A tryptophan in one of the target's helices lay within a patch of leucines and aromatic residues, flanked by aspartates and by a loop near the N terminus. The target was YhcF, a GntR-family DNA-binding transcriptional regulator from Staphylococcaceae, and the binder was a 116-residue nanobody. Every structure and outcome here was computed, with no measured affinity behind it.

Target sequence: MSNLLNEKMPIYEQIRNWLADQIIDETLTEDDKIPSTNEIVTYFKVNHITVSKGVTELVDEGVLYKKRGVGMFVAEGAREKLLASRRQGFVENYLKPMLEEAKKLDLSESDIQKMIDKNGSESE

Starting nanobody: QVQLVESGGGLVQPRGSLRLSCAASGFTFSRNPMSWYRQAPGKEREMVSTIGISPSQTNYSDSVKGRFTISRDNAKNTVYLHMNSLKPEDTAVYYCNALLAKGRPWGQGTQVTVSS

Computed backbone of the complex, before any changes:
Amino acid sequence: MSNLLNEKMPIYEQIRNWLADQIIDETLTEDDKIPSTNEIVTYFKVNHITVSKGVTELVDEGVLYKKRGVGMFVAEGAREKLLASRRQGFVENYLKPMLEEAKKLDLSESDIQKMIDKNGSESE
Amino acid sequence: QVQLVESGGGLVQPRGSLRLSCAASGFTFSRNPMSWYRQAPGKEREMVSTIGISPSQTNYSDSVKGRFTISRDNAKNTVYLHMNSLKPEDTAVYYCNALLAKGRPWGQGTQVTVSS
């Protein structure tokens, strides 16, 4: 049982996100080799099938590519694909709920813009 | 560029206490487990403590269990090691680390010396 991952979330999804976040933040870039399945198993102390599932999802999405007998690598355009996917979900999962709550709170577009200006600089 | 900067070390008497800090930048801190390691002269670097993505998921080596406490502050991108009941065998350079897919960068660490 892994002591490093949230047990209330699918483990394979957390492995997937661990790799994806590093591609988005550019600590992993095109043609970088990712750790082997065995290395990931050893670090997170999770079973091989769970790790393989998480990695395979990224291969299926074209984020990683496999060189048979060598390993897995970050694909060309991987960061852009991940960003596009996350942006597609941003409207439904974050923007629409925020606008619905803002309407309940009688916040105008100007009020929301002021909030963005004040809080946006702090997230840097 | 990934940077890990340890601080808070020093000279302390036996049974004393210290708080180490590790400031992290250049990666998504909140989505990465963090660890403290230490290396005594002439010995290999050894794991001291780990903290998972969930702050309640902590682990300790047997030699420090009950005496050291790891914590993290995701808003400040900082991991801490609270060391109590220090012993001469705790003397070492302490390093923080994140598991990153591409390498494991190490900073200069922070020296902890417990007088005998």
């Amino acid at each position: 049982m892994s002591n490093l991952l949230n047990e209330k979330m699918p483990i394979y999804e957390q492995i997937r996100n661990w790799l994806a976040d590093q591609i988005i933040d550019e600590t992993l870039t095109e043609d970088d080799k990712i750790p082997s399945t065995n290395e990931i198993v050893t670090y997170f102390k999770v079973n091989h099938i769970t790790v393989s599932k998480g990695v395979t999802e990224l291969v299926d999405e074209g984020v990683l590519y496999k060189k048979r007998g060598v390993g897995m690598f970050v694909a060309e355009g991987a960061r852009e694909k991940l960003l596009a996917s996350r942006r597609q979900g941003f409207v439904e999962n974050y923007l629409k709920p925020m606008l619905e709550e803002a309407k309940k709170l009688d916040l105008s577009e100007s009020d929301i813009q002021k909030m963005i200006d004040k809080n946006g600089s702090e997230s840097e | 560029q990934v940077q890990l900067v340890e601080s808070g070390g020093g000279l302390v008497q036996p049974r004393g206490s210290l708080r180490l800090s590790c400031a992290a930048s250049g990666f998504t801190f909140s989505r990465n487990p963090m660890s403290w390691y230490r290396q005594a002269p002439g010995k290999e670097r050894e794991m001291v403590s780990t903290i998972g993505i969930s702050p309640s998921q902590t682990n300790y080596s047997d030699s420090v269990k009950g005496r050291f406490t790891i914590s993290r502050d995701n808003a400040k991108n900082t991991v801490y090691l609270h060391m109590n009941s220090l012993k001469p065998e705790d003397t070492a350079v302490y390093y923080c680390n994140a598991l990153l897919a591409k390498g494991r960068p190490w900073g200069q660490g922070t020296q902890v010396t417990v007088s005998s």

Numbering runs sequentially along each chain, without an antibody scheme. At the start, the binder's N32 (CDR1) and the backbone of its L99 (CDR3) hydrogen-bonded to that tryptophan, target W18. CDR2 lay along the target's N-terminal loop, while binder R31 and K102 formed salt bridges with target D21 and D32. Each mutant was built on and compared with the best design so far, called the reference.

## Mutant 1: I53->T

The I53->T variant's predicted binding fell far short of the reference. Binder I53, in CDR2, had made a backbone-to-backbone hydrogen bond with target L4. Threonine has the same backbone groups, yet the mutant could not be placed reliably on the target, so the contacts did not explain the drop.

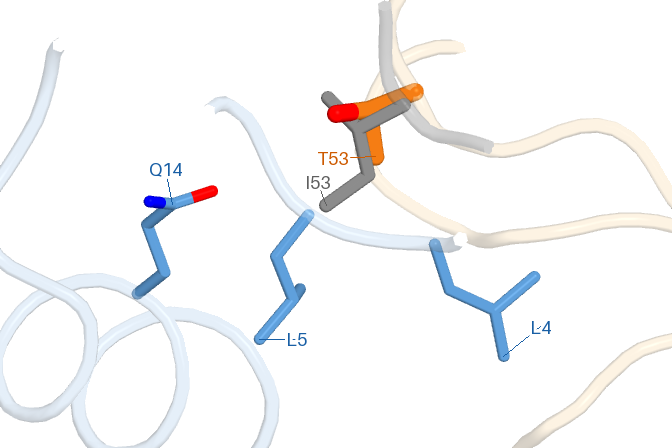
I53->T laid onto the earlier design's pose near target L4, L5 and Q14, with the old side chain gray, the new one orange and target residues blue. Only one of the repeated predictions is pictured each time, with dashes for its possible hydrogen bonds; the text counts only contacts that most of the models share.

## Mutant 2: I53->T/G103->S

The I53->T/G103->S pair severely compromised predicted affinity, and the binding mode was again uncertain. Binder G103, in CDR3, had no lasting contact with the target. Since I53->T alone had already cost heavily, little could be learned about the serine.

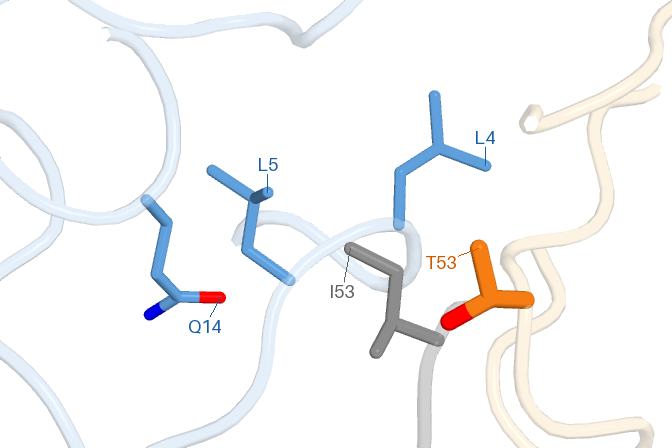
I53->T beside target L4, L5 and Q14.

## Mutant 3: F27->I/N59->L

The sequence containing F27->I/N59->L was predicted to bind more loosely. Binder F27 (CDR1) had only grazed target D25 and T27, and N59 (CDR2) had brushed target N3. No dependable complex emerged. Either residue may have helped shape its own loop, but the effects could not be separated.

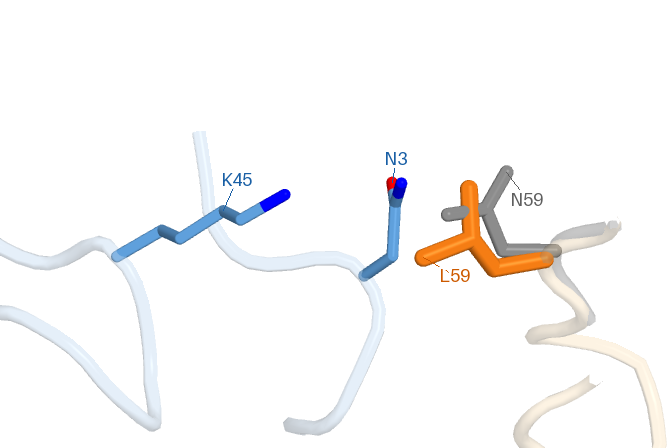
N59->L laid onto the earlier design's pose, with target N3 and K45.

## Mutant 4: Q57->D

In modelled binding, the Q57->D variant underperformed the reference, and its placement was uncertain. Binder Q57, in CDR2, had rested against target N3 and L5 and hydrogen-bonded to the backbone of L5 and N6. Aspartate is shorter, charged and unable to donate a side-chain hydrogen bond, so it plausibly suited this stretch of backbone less well than an amide.

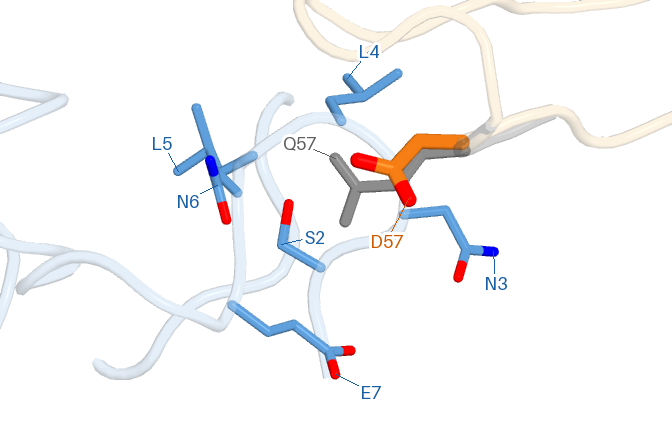
Q57->D laid onto the earlier design's pose, along target S2 through E7.

## Mutant 5: N32->T

The N32->T edit greatly boosted predicted affinity, and this mutant became the reference. Binder N32 had hydrogen-bonded to target W18, whereas threonine made no persistent target contact. Elsewhere, binder I53 gained packing against target L5 and N6, and R31 stopped packing against target D21 but kept the salt bridge.

The hydrogen bond was evidently dispensable. The compact, branched threonine may have steadied CDR1 or let the neighbouring loops settle closer, though the contacts alone did not account for so large a gain.

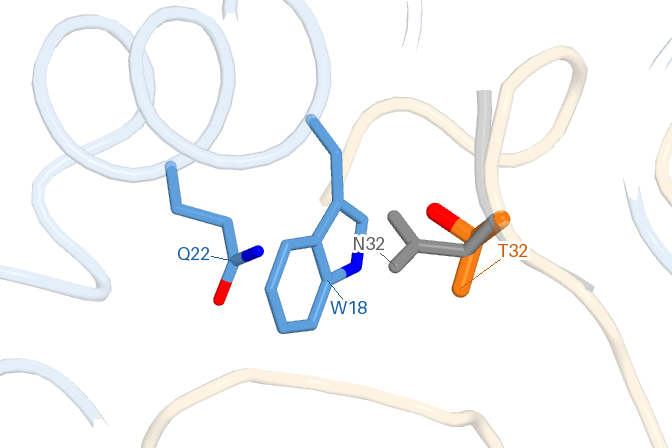
N32->T near target W18 and Q22.

## Mutant 6: L100->D

The sequence containing L100->D was expected to bind far more loosely. Binder L100 had lain against target Q22, between CDR3 residues that both reached W18. With aspartate, no trustworthy complex was found. The edit removed nonpolar surface and probably put a charge where shedding water was costly.

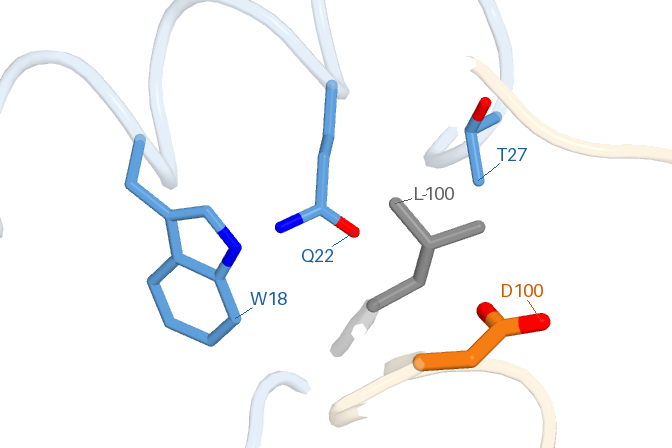
L100->D with target W18, Q22 and T27.

## Mutant 7: R31->H/A101->N

Computed binding for the R31->H/A101->N variant lagged far behind the reference, with no well-defined placement. Binder R31 had paired with target D21, although it also sat near the like charge of target R86. Binder A101 had nestled among target W18, L28 and P35, its backbone hydrogen-bonded to Q22. Mostly neutral histidine would be a poor salt-bridge partner, and asparagine might crowd that nonpolar recess. Either could have caused the loss.

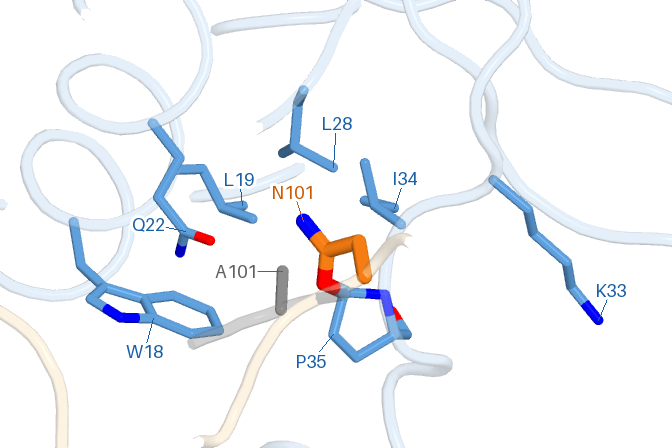
A101->N among target W18, L19, Q22, L28, K33, I34 and P35.

## Mutant 8: K102->R

The K102->R edit left predicted affinity about where it was. Binder K102, in CDR3, had leaned on target D32 and formed a salt bridge with it. Arginine kept both interactions and also reached target L28. Either long, positive side chain appeared to serve, and the edit was not carried forward.

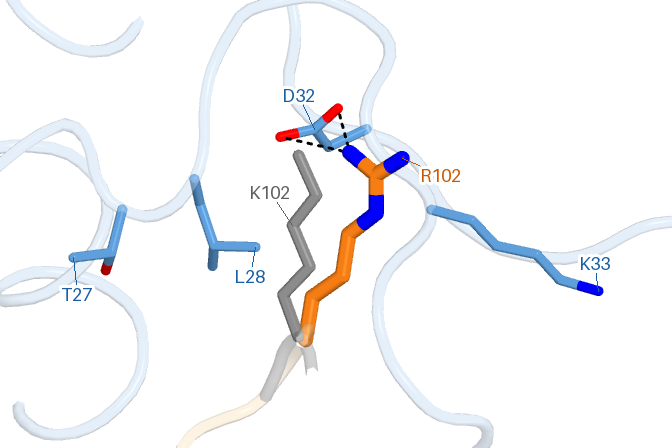
K102->R beside target T27, L28, D32 and K33.

## Mutant 9: I51->L/L100->T

The sequence containing I51->L/L100->T bound far more weakly in the prediction, and its position on the target was unresolved. Binder I51, in CDR2, had made only glancing contact with target L4. Threonine at 100 offered less nonpolar surface to target Q22 than leucine, a likely cost, although a contribution from I51->L could not be excluded.

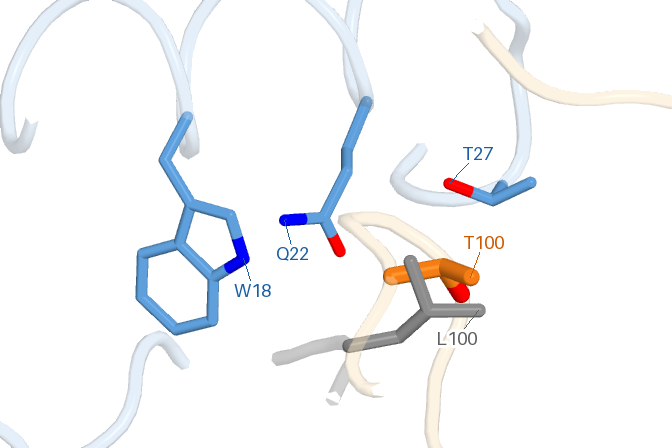
L100->T laid onto the earlier design's pose, with target W18, Q22 and T27.

## Mutant 10: I53->T

On the reference carrying T32, the I53->T variant's predicted binding paralleled that of its parent, and the edit was not kept. Threonine preserved the backbone hydrogen bond with target L4 but gave up isoleucine's packing against L5 and N6. The same edit had been very costly in the starting design, which suggested that N32->T had given the interface enough margin to absorb it.

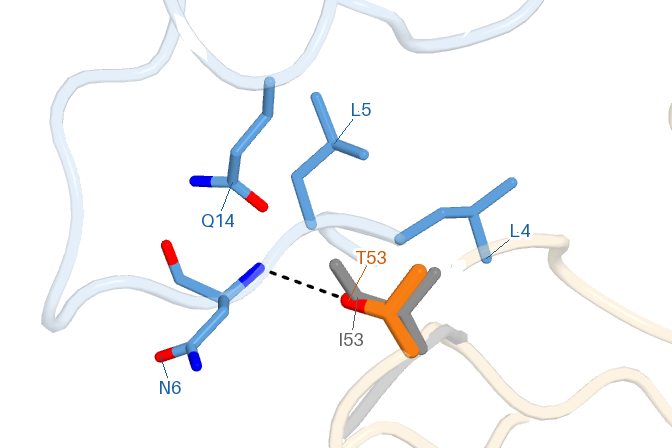
I53->T next to target L4, L5, N6 and Q14.

## Mutant 11: S54->Q/Q57->N

The S54->Q/Q57->N pair raised predicted affinity and became the new reference. Binder S54, in CDR2, had made no stable contact, while the longer glutamine reached target N6. In the previous reference, Q57 had touched target N3, L4 and L5 and hydrogen-bonded to the backbone of S2 and L5. The shorter asparagine retained the N3 contact and the bond to L5. Framework residue V2 of the binder also came to rest on target T27.

CDR2 may have fitted the target's loop better with its contacts spread this way, but neither edit was tested alone.

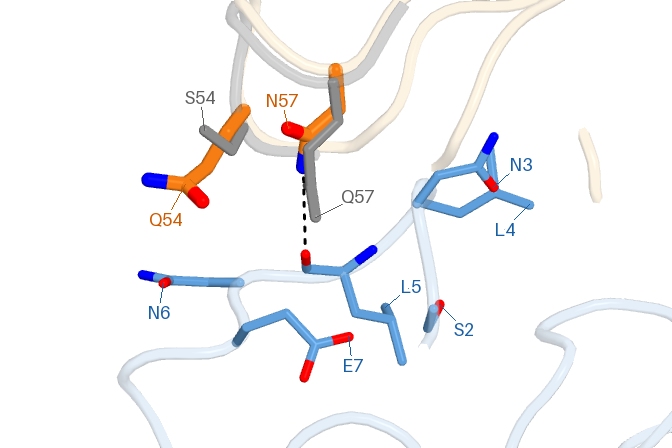
Q57->N and S54->Q along target S2 through E7.

## Mutant 12: G26->R/I53->D

The sequence containing G26->R/I53->D was modelled as binding much more loosely. Binder G26, in CDR1, had skimmed target D25 and T27, and arginine only skimmed T27, forming no salt bridge. Aspartate at 53 kept the backbone bond to target L4 but lost the packing against L5. Threonine had shed that packing harmlessly in mutant 10, so the new charge beside the leucines, or the loss of glycine's flexibility, seemed a likelier cause.

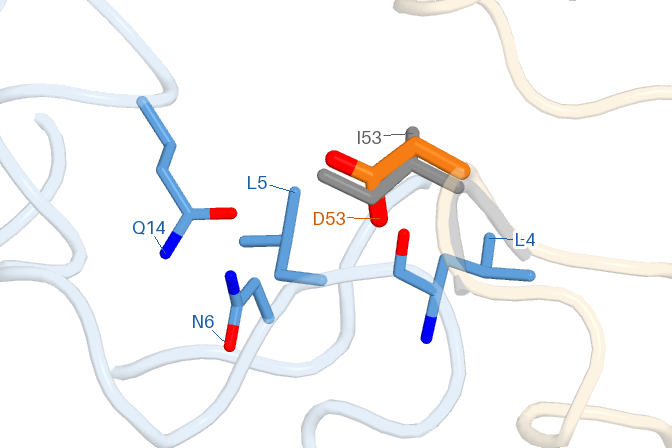
I53->D near target L4, L5, N6 and Q14.

## Mutant 13: N57->L/L100->Y

The N57->L/L100->Y variant badly underperformed the reference in predicted binding and yielded no credible complex. Leucine at binder position 57 could not reproduce the amide's hydrogen bond to the backbone of target L5. Tyrosine at 100 brought a bulky ring to the place where leucine had met target Q22. Both were plausible liabilities.

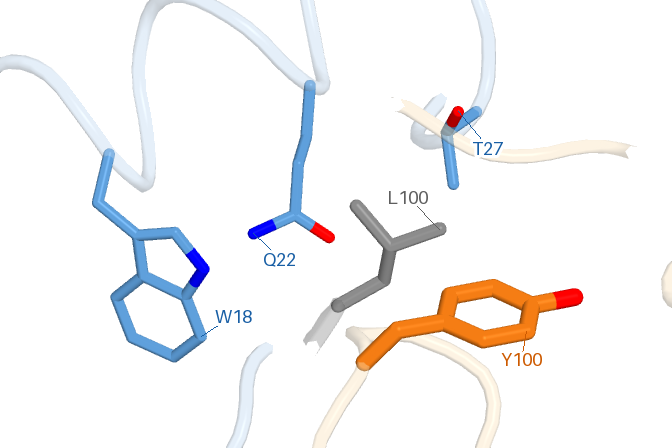
L100->Y against target W18, Q22 and T27.

## Mutant 14: Q54->M

The Q54->M edit spared predicted affinity without improving it, so glutamine stayed. Methionine lay against target N6 just as binder Q54 had. The two are similar in length but differ in polarity, suggesting that this contact did not need an amide.

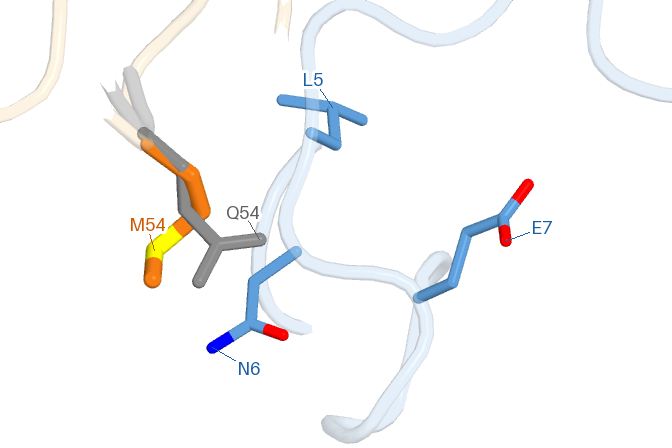
Q54->M beside target L5, N6 and E7.

## Mutant 15: L100->Q

The sequence containing L100->Q was predicted to hold the target far less tightly. Binder L100's contact with target Q22 gave way to an uncertain binding mode. Glutamine is neutral and close to leucine in size, so charge alone was unlikely to explain this position's sensitivity. Leucine's nonpolar character and shape probably mattered, even against a polar partner.

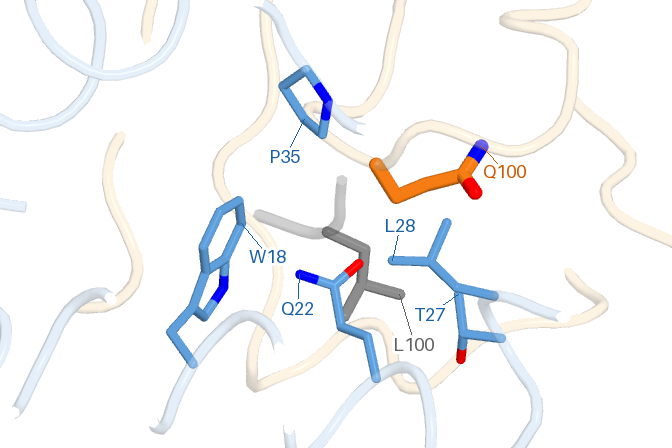
L100->Q among target W18, Q22, T27, L28 and P35.

## Mutant 16: I53->T

With T32, Q54 and N57 in place, the I53->T variant's computed binding roughly matched the reference, and it was not adopted. The backbone bond to target L4 survived, while the packing against L5 disappeared. Binder N57 gained contact with target L4 and lost its hydrogen bond to the L5 backbone. CDR2 apparently tolerated small rearrangements in this background.

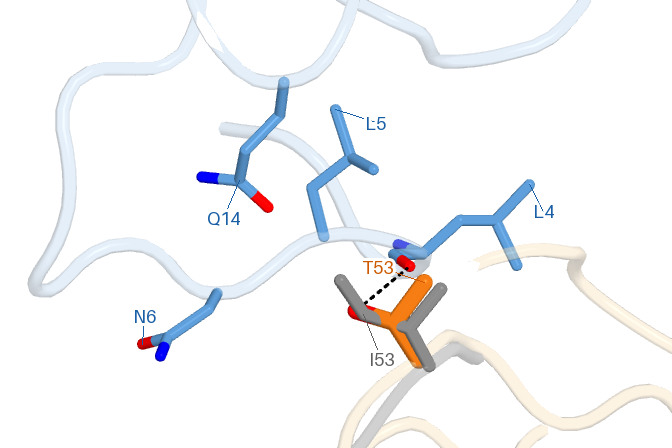
I53->T alongside target L4, L5, N6 and Q14.

## Mutant 17: G52->Y

The G52->Y edit sharply reduced predicted affinity. Binder G52, in CDR2, had sat just within reach of target N3 and L4. Tyrosine made a new contact with target F44, but the nanobody shifted. Binder I53 lost its backbone bond to L4, P33 lost its packing against L4, and V2 left target T27. The ring seems to have acted as a wedge where glycine had allowed a close approach.

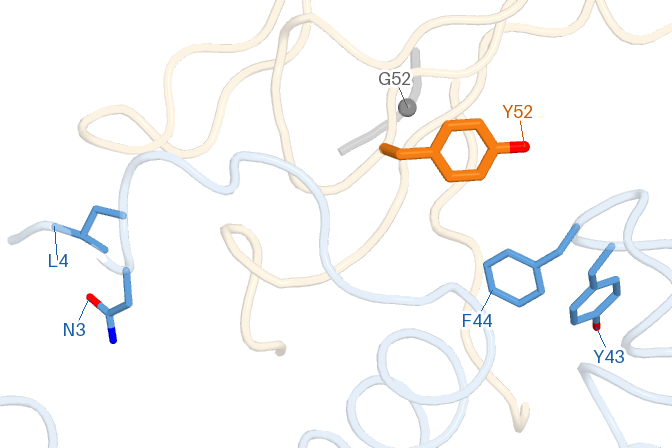
G52->Y with target N3, L4, Y43 and F44.

## Mutant 18: L99->V/L100->V

The sequence containing L99->V/L100->V was expected to bind much more weakly. Binder L99 had lain against target Y43 and F44. Valine kept Y43 and the backbone bond to W18 but no longer reached F44. V100 still touched target Q22, while binder V2 lost contact with target T27. Staying nonpolar was not enough: valine's shorter reach or its branching near the backbone probably hurt at one or both positions.

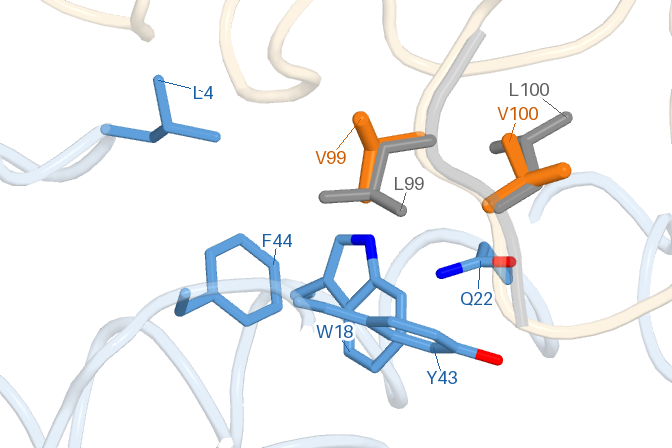
L99->V and L100->V facing target L4, W18, Q22, Y43 and F44.

## Mutant 19: T28->G

The T28->G variant's predicted binding trailed the reference. Binder T28, in CDR1, had rested on target D21 and hydrogen-bonded to D25 through both backbone and side chain. Glycine kept only the backbone bond. Losing the hydroxyl and the packing probably explained the decline, perhaps along with added loop flexibility.

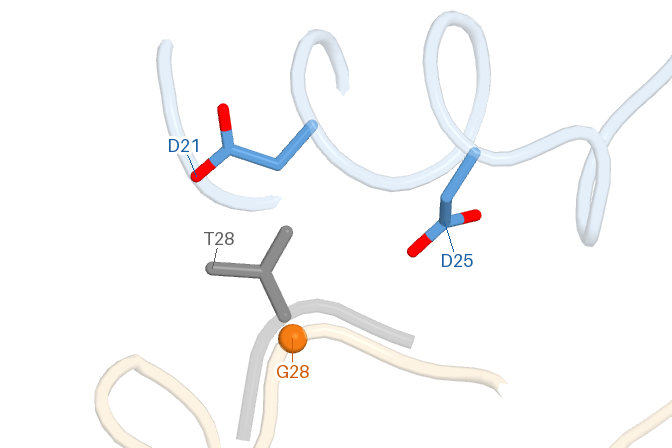
T28->G next to target D21 and D25.

## The resulting design

The best design overall was mutant 11, carrying N32->T/S54->Q/Q57->N. Its predicted binding was far better than that of the starting nanobody, and its interface was modelled with confidence.

Final sequence: QVQLVESGGGLVQPRGSLRLSCAASGFTFSRTPMSWYRQAPGKEREMVSTIGIQPSNTNYSDSVKGRFTISRDNAKNTVYLHMNSLKPEDTAVYYCNALLAKGRPWGQGTQVTVSS

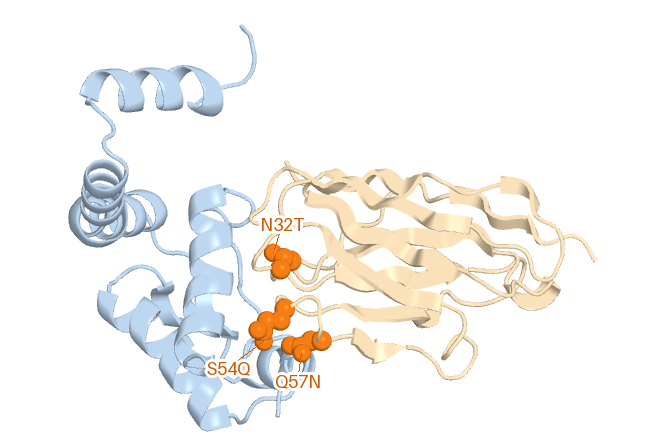
The whole final complex, with the target pale blue, the binder pale orange and side chains that differ from the start as orange spheres.

## What the predictions favored

Around target W18, the predictions favored a closely fitting, nonpolar CDR3. Binder L99 reached target Y43 and F44, L100 covered Q22, and the small A101 sat among W18, L28 and P35. Every mutant that replaced L100 did far worse, with aspartate and glutamine each tested alone. Positions 99 and 101 changed only alongside other edits, so their requirements were less certain. At binder position 32, threonine was strongly preferred to asparagine, despite giving up a hydrogen bond to W18.

Along the target's N-terminal loop, the models favored room at binder position 52, supplied by glycine, so that P33 and the backbone of residue 53 could meet target L4. Isoleucine was the safer choice at 53, since threonine was tolerated only in designs carrying T32. The best combination paired a neutral amide at 57 with a long side chain at 54, either glutamine or methionine.

At the acidic edges, the preferred designs offered a hydroxyl at binder position 28 for target D25 and lysine or arginine at 102 for D32, and they retained R31 opposite D21. The predictions argued against a bulky ring at 52, aspartate at 57, polar residues at 100, shortening both CDR3 leucines and removing the side chain at 28.